# Nanobody substitutions against a Maf-like protein

The target was a Maf-like protein from Alphaproteobacteria: MNKPLILASKSPVRAKILRDAGLSFEVKASAMDEQPIKDHCLAQDQPDLLAIAPALAREKALAISHDWPGSYVIGADQTLIHDQTLLSKAADESSLRQQLLSLRGQTHHLHSAVALTFDGAILWQWD

The starting nanobody, numbered sequentially along its chain, was: QVQLVESGGGLVQPGRSLRLSCAASGYTGSIKYMAWYRQAPGKQRELVASIYAYGTKLYADSVKGRFTISRDNGKNTVYLQMNSLKPEDTAVYYCNVNGDDYWGQGTQVTVSS

The two are predicted to dock like this:
Amino acid sequence: MNKPLILASKSPVRAKILRDAGLSFEVKASAMDEQPIKDHCLAQDQPDLLAIAPALAREKALAISHDWPGSYVIGADQTLIHDQTLLSKAADESSLRQQLLSLRGQTHHLHSAVALTFDGAILWQWD
Amino acid sequence: QVQLVESGGGLVQPGRSLRLSCAASGYTGSIKYMAWYRQAPGKQRELVASIYAYGTKLYADSVKGRFTISRDNGKNTVYLQMNSLKPEDTAVYYCNVNGDDYWGQGTQVTVSS
């Protein structure tokens, strides 16, 4: 790529995956607030839990794309869904351990999504 | 003093198009999202489409591929382009900002042969 590539995430895991795939990029994290998308989607009578990760991936990439025109931006997000419920990211290690113990032996789904933007336009998305 | 003014509704035949607009004024906080809802007689108000601060769009399954939400850059105006209209789309359409409990009069859309 002749144009800069930005990963719109501070996740070390996501950065490692992209670097292992041979990509060179800068990391920038948006101050974008994720809660409005989550709250609005969850407030609907029949929430579409599978729409949340794709929407957040797109919004993260768009937020960075608006601040850094002329760059490709990768946004990504994941949601953990159990029994029609979106599980929140645990606030600390103890809460995470309790959350994982409560899921033991039950069915749950990890939904991942990726979006690519340039100059504030979505070029590609996958989930 | 927040005001929401919807317009662009009308009576159209099935398969035709309408473009709704909504001007929001008096809002001084950050706009996190704008949305279109609709309410048919005797039914609850339902979400049709939403657009978030940086341009992410979400749609109800019943309108995906037919409706497009958009907003003006730098303005508090949201639009709904409604193509391939069906009788089931008949409703009063309302816009909303941030999910706040401020609603305008709405604009009537009637799809009938």

All structures and binding outcomes reported here were computed, not measured.

Design 1. Substituting Lys57 to Tyr in the binder's CDR2 greatly loosened its predicted grip on the target. Lys57 had made a backbone hydrogen bond to target Arg58, and the variant had no reliable docked position. Such a bond does not require lysine, so the contacts did not explain the loss.

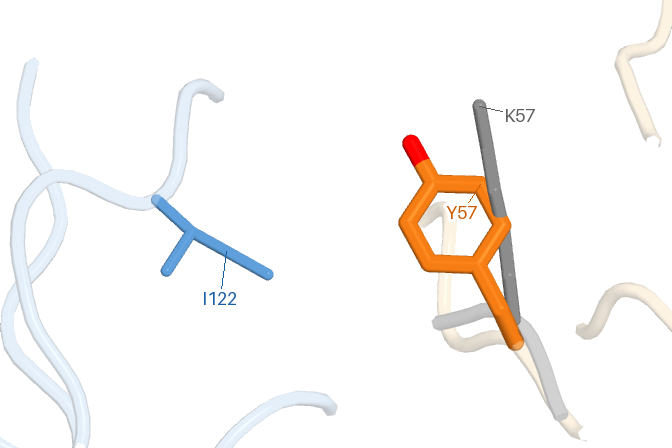
Lys57 to Tyr, overlaid on the parent pose near target Ile122, with the old side chain gray, the new one orange and target residues blue. Only one of the repeated predictions is pictured each time, with dashes for its possible hydrogen bonds; the text follows the consensus of the predictions, so the two can differ.

Design 2. In the model, Tyr52 to Phe in CDR2 strengthened the interface. The tyrosine had packed against target Ile37 and hydrogen-bonded to His40, whereas phenylalanine packed against Pro36, Ile37 and His40. Binder Ser50 gained a hydrogen bond to His40 as binder Tyr37 lost one. A ring without the hydroxyl probably suited this largely nonpolar patch better. This design became the parent sequence.

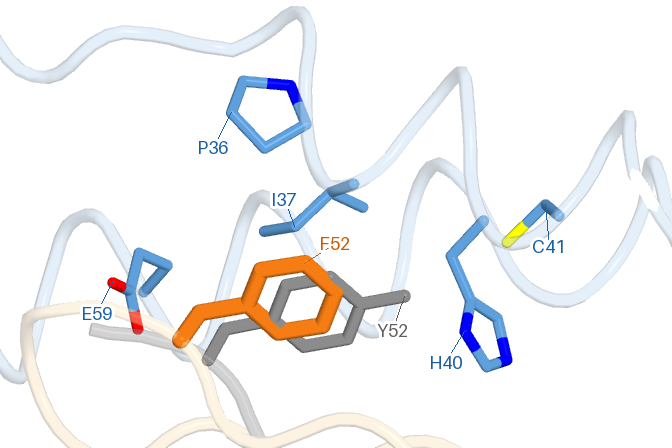
Tyr52 to Phe, with target Pro36, Ile37 and His40.

Design 3. With Phe52 to Arg and Tyr54 to Asn, both in CDR2, predicted binding was far weaker than in the parent sequence. The complex could not be modelled with confidence. The pair removed the ring on target Pro36, Ile37 and His40 and the ring on Glu59, Leu62, Ala63 and His66, and their effects could not be separated.

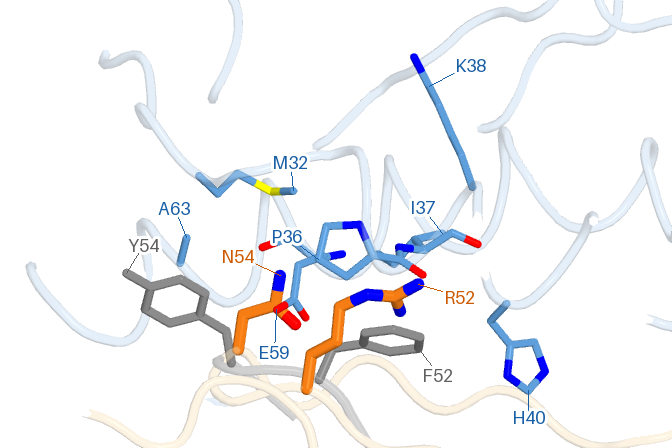
Phe52 to Arg and Tyr54 to Asn, overlaid on the parent pose, with target Pro36, Ile37, His40, Glu59 and Ala63.

Design 4. For Phe52 to Asn alone, predicted binding suffered severely. No dependable pose emerged. A short polar amide probably could not replace the broad ring surface that had covered target Pro36, Ile37 and His40.

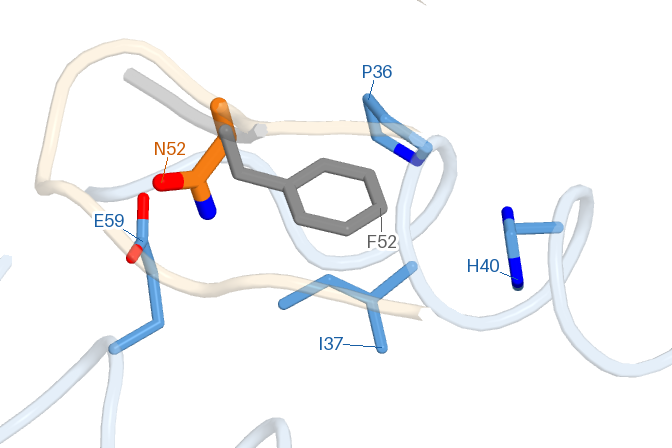
Phe52 to Asn, overlaid on the parent pose, with target Pro36, Ile37 and His40.

Design 5. With Thr56 to Val installed in CDR2, the nanobody was predicted to be a roughly equivalent binder. Valine lost threonine's side-chain hydrogen bonds to target Glu59, but kept the backbone bond and the packing on Ala55 and Glu59, and added packing on Arg58. Its similar branched shape and extra contact may have offset the missing hydroxyl. The parent sequence kept Thr56.

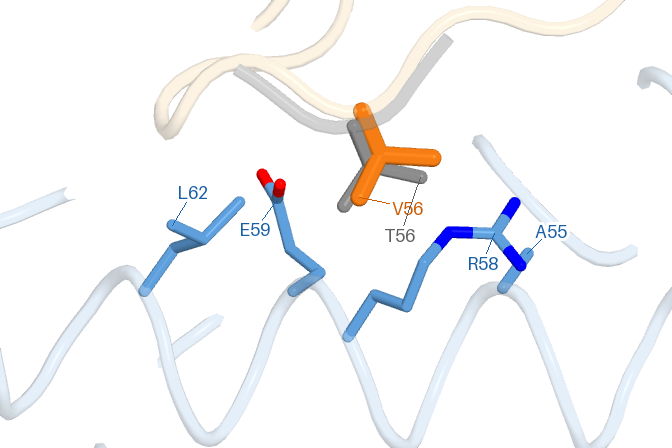
Thr56 to Val, with target Ala55, Arg58 and Glu59.

Design 6. The modelled grip loosened with Lys32 to Tyr in CDR1. Lysine had formed a salt bridge with target Asp33. Tyrosine instead packed against target Ala31 and Met32 and hydrogen-bonded to the Ala31 backbone, and the binder shifted on the target. The new contacts apparently did not make up for the lost charge pair and altered pose.

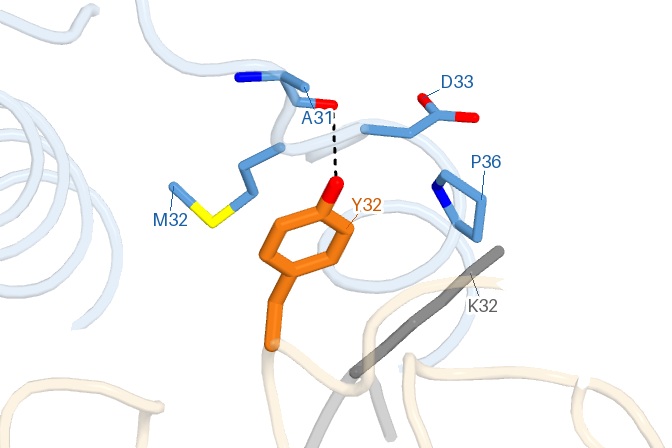
Lys32 to Tyr, with target Ala31, Met32 and Asp33.

Design 7. According to the model, Tyr54 to Ser greatly weakened the interface. Tyrosine had lain against target Glu59, Leu62, Ala63 and His66, with a backbone hydrogen bond to Glu59, and the variant could not be placed reliably. Serine retained a hydroxyl but little bulk, suggesting that the ring's coverage of this helix was what mattered.

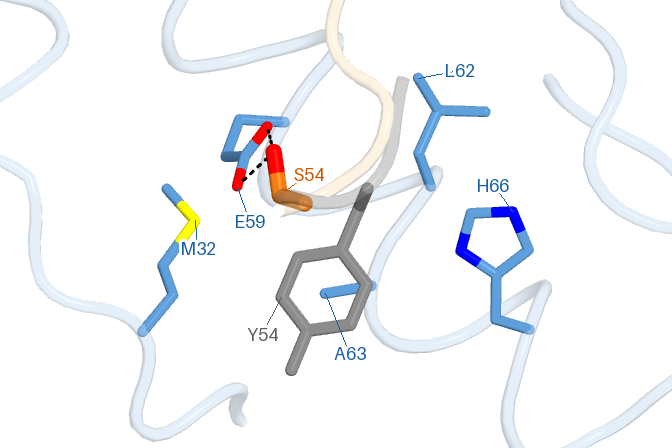
Tyr54 to Ser, with target Glu59, Leu62, Ala63 and His66.

Design 8. In the variant combining Lys32 to Asn with Tyr54 to His, the computed association was much weaker than in the parent sequence. Its binding position was uncertain. Asparagine lacked the charge to pair with target Asp33, and histidine offered a smaller, more polar ring to Leu62 and Ala63. Either or both could have been responsible.

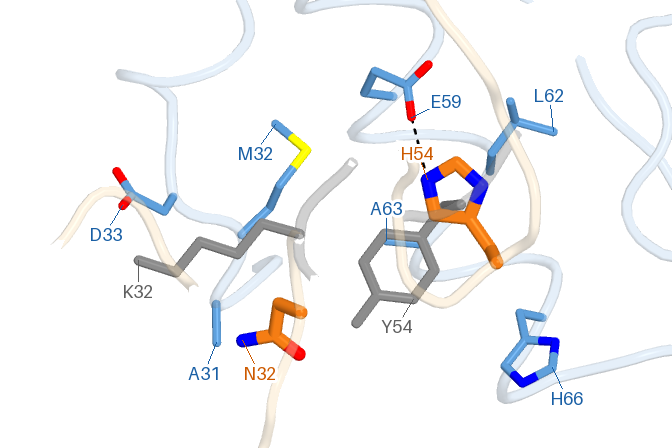
Lys32 to Asn and Tyr54 to His, with target Asp33, Glu59, Leu62, Ala63 and His66.

Design 9. With Ser50 to His in CDR2, expected binding suffered. Both residues packed against target His40 and hydrogen-bonded to it, so the contacts alone did not account for the difference. The larger ring may have fitted less comfortably beside His40, which binder Leu47, Phe52 and Leu58 also touched in the parent sequence.

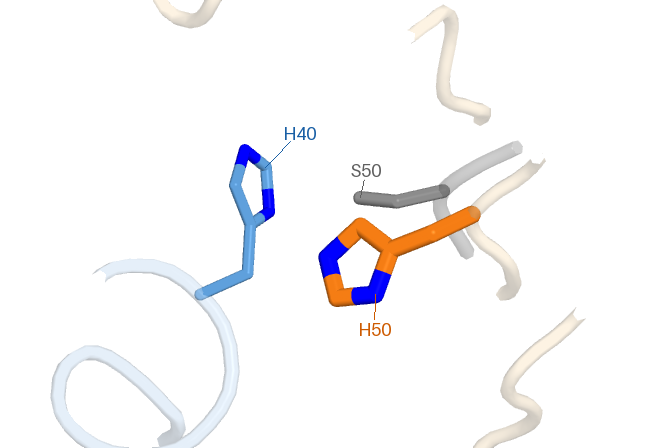
Ser50 to His, with target His40.

Design 10. Carrying Leu58 to Gly in CDR2, the nanobody was predicted to be a far inferior binder. Leucine had packed against both target His40 and Ala55, linking the two helices at the site, and the variant found no convincing pose. Glycine probably left a gap there and may also have made the binder's backbone more flexible.

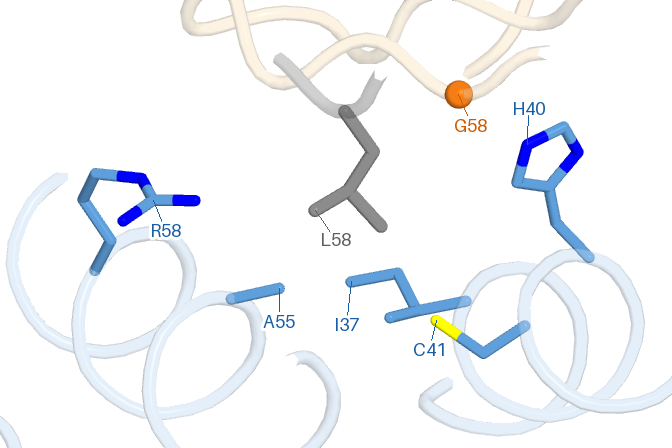
Leu58 to Gly, with target His40 and Ala55.

Design 11. The predicted grip of the Tyr33 to Val variant, altered in CDR1, tightened. Tyrosine had packed against target Pro36, while valine packed against His40. Binder Leu47 gained contact with target Gln44, and binder Glu46 no longer sat near the like-charged target Asp45, although Phe52 and Leu58 lost some packing. The smaller side chain may have let the binder settle more favorably, but these mixed changes gave no single explanation. This design became the parent sequence.

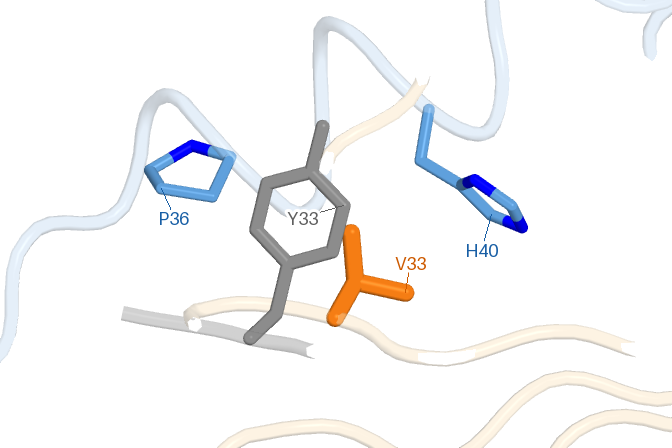
Tyr33 to Val, with target Pro36 and His40.

Design 12. The model indicated that Ala53 to Gln in CDR2, together with Gly99 to Phe in CDR3, strengthened the interface. Gln53 kept alanine's backbone hydrogen bond to target Glu59. Gly99 had made no persistent contact, whereas Phe99 packed against target Pro36, Asp39 and His40. Binder Val33 moved from His40 to Pro36, and Phe52 regained Pro36. The added ring was a plausible source of the gain, but neither substitution was tested alone. Both were carried into the new parent sequence.

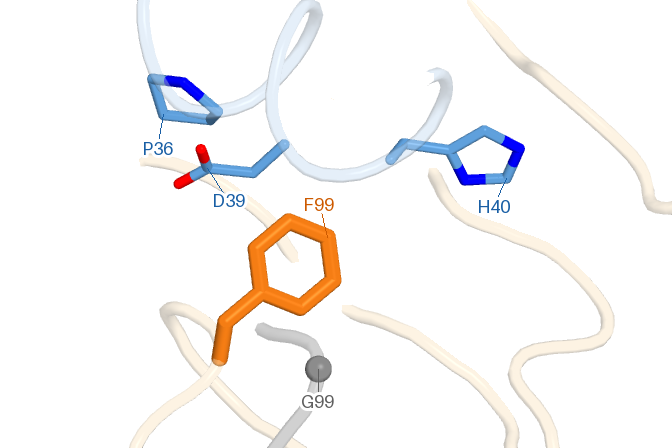
Gly99 to Phe, with target Pro36, Asp39 and His40.

Design 13. In the Phe99 to Leu variant, predicted binding was weaker than in the parent sequence. Leucine still packed against target Asp39 and His40 but lost Pro36. Hydrophobicity alone therefore seemed insufficient, and the reach and flat face of phenylalanine probably mattered.

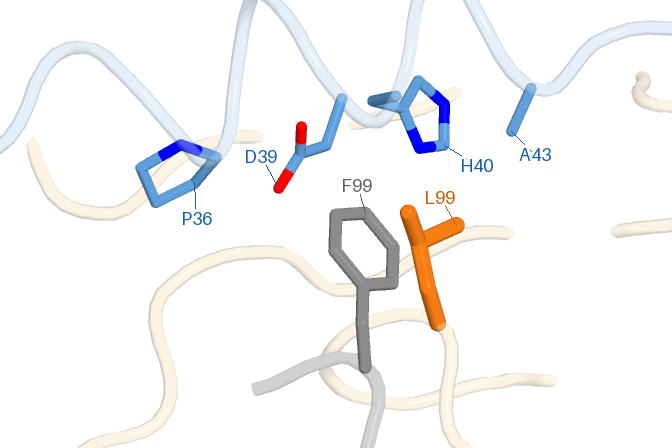
Phe99 to Leu, with target Pro36, Asp39 and His40.

Design 14. For Tyr59 to Asn in CDR2, computed binding was essentially unaffected. Tyrosine had only grazed target His40 and Gln44, and asparagine only grazed His40, consistent with a peripheral position that contributed little. The parent sequence kept Tyr59.

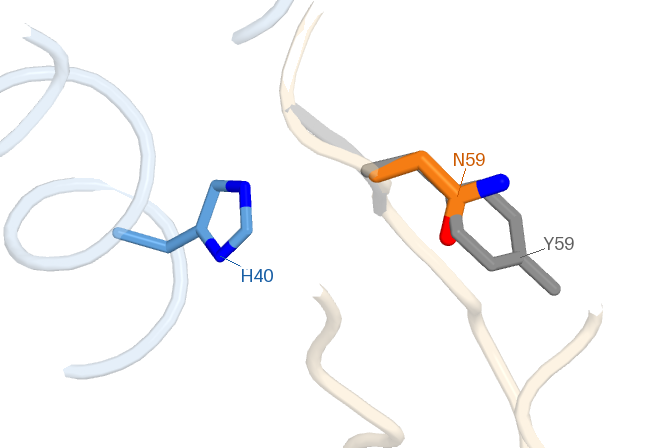
Tyr59 to Asn, with target His40.

Design 15. With Tyr54 to His and Phe99 to Ser installed, the nanobody was expected to be an inferior binder. His54 preserved tyrosine's contacts and added a backbone hydrogen bond with target His66. Ser99 hydrogen-bonded to target His40 but lost the packing on Pro36, Asp39 and His40, and the salt bridge from binder Lys32 to target Asp33 disappeared. Those losses offered the likelier explanation, although the two substitutions were not separated.

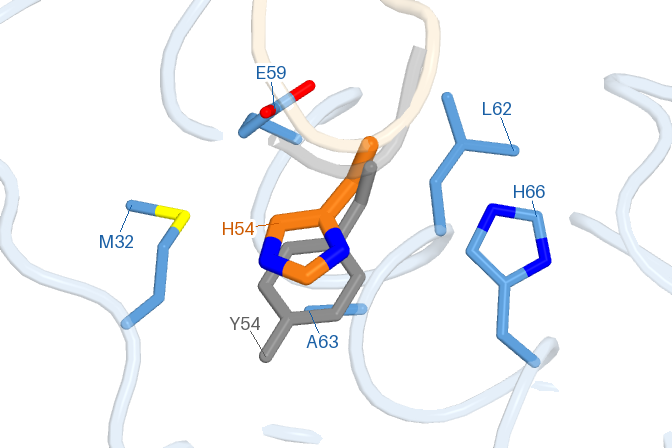
Tyr54 to His, with target Glu59, Leu62, Ala63 and His66.

Design 16. Combining Ser50 to Asp with Phe99 to Ile sharply loosened the predicted grip. Asp50 retained serine's hydrogen bond and packing with target His40, but Ile99 made no lasting contact, and binder Lys64 lost its salt bridge with target Asp48. Both the lost ring packing and the added negative charge near an acidic surface may have contributed.

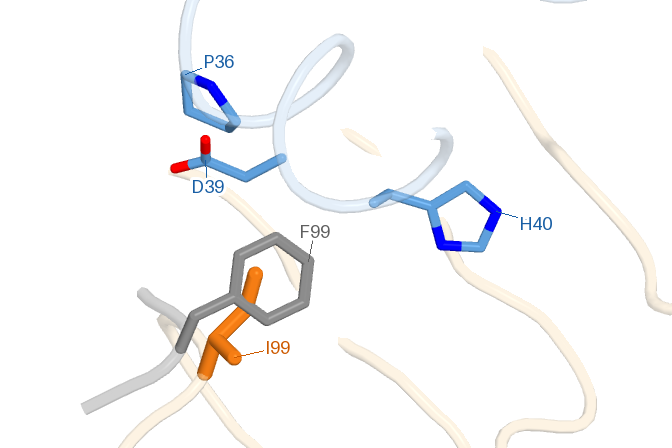
Phe99 to Ile, with target Pro36, Asp39 and His40.

Design 12 was the best overall, combining Tyr33 to Val, Tyr52 to Phe, Ala53 to Gln and Gly99 to Phe. It had a confidently modelled interface and was predicted to bind far better than the starting nanobody.

Its sequence was: QVQLVESGGGLVQPGRSLRLSCAASGYTGSIKVMAWYRQAPGKQRELVASIFQYGTKLYADSVKGRFTISRDNGKNTVYLQMNSLKPEDTAVYYCNVNFDDYWGQGTQVTVSS

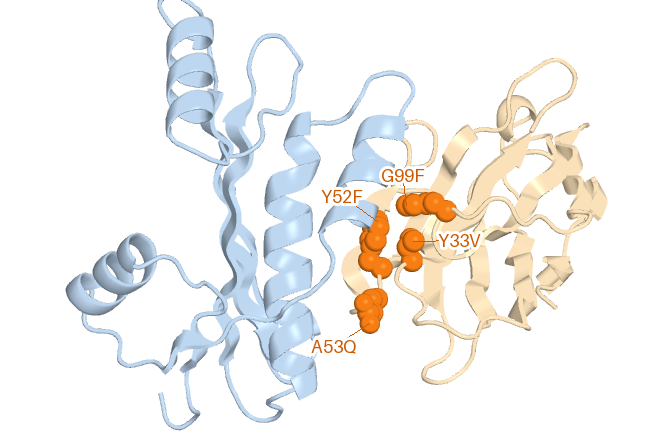
The final complex, with the target pale blue, the binder pale orange and side chains that differ from the start as orange spheres.

The predictions favored nonpolar packing on the target helix bearing Pro36, Ile37 and His40, supplied by phenylalanines at binder positions 52 and 99, with valine preferred to tyrosine at 33. Serine was preferred to histidine at 50, where it hydrogen-bonded to His40, and Leu58 spanned from His40 to target Ala55. On the second helix, they favored a ring at binder position 54, with tyrosine the best supported, covering target Glu59, Leu62, Ala63 and His66. Backbone hydrogen bonds from binder positions 53, 54 and 56 held Glu59.

The best model also paired binder Lys32 with target Asp33 and binder Lys64 with target Asp48, though only the former position was varied. Binder position 56 tolerated valine, and 59 tolerated asparagine. The predictions argued against short polar residues at 52 or 54, smaller replacements for Phe99, glycine at 58, and tyrosine in place of Lys32 or Lys57.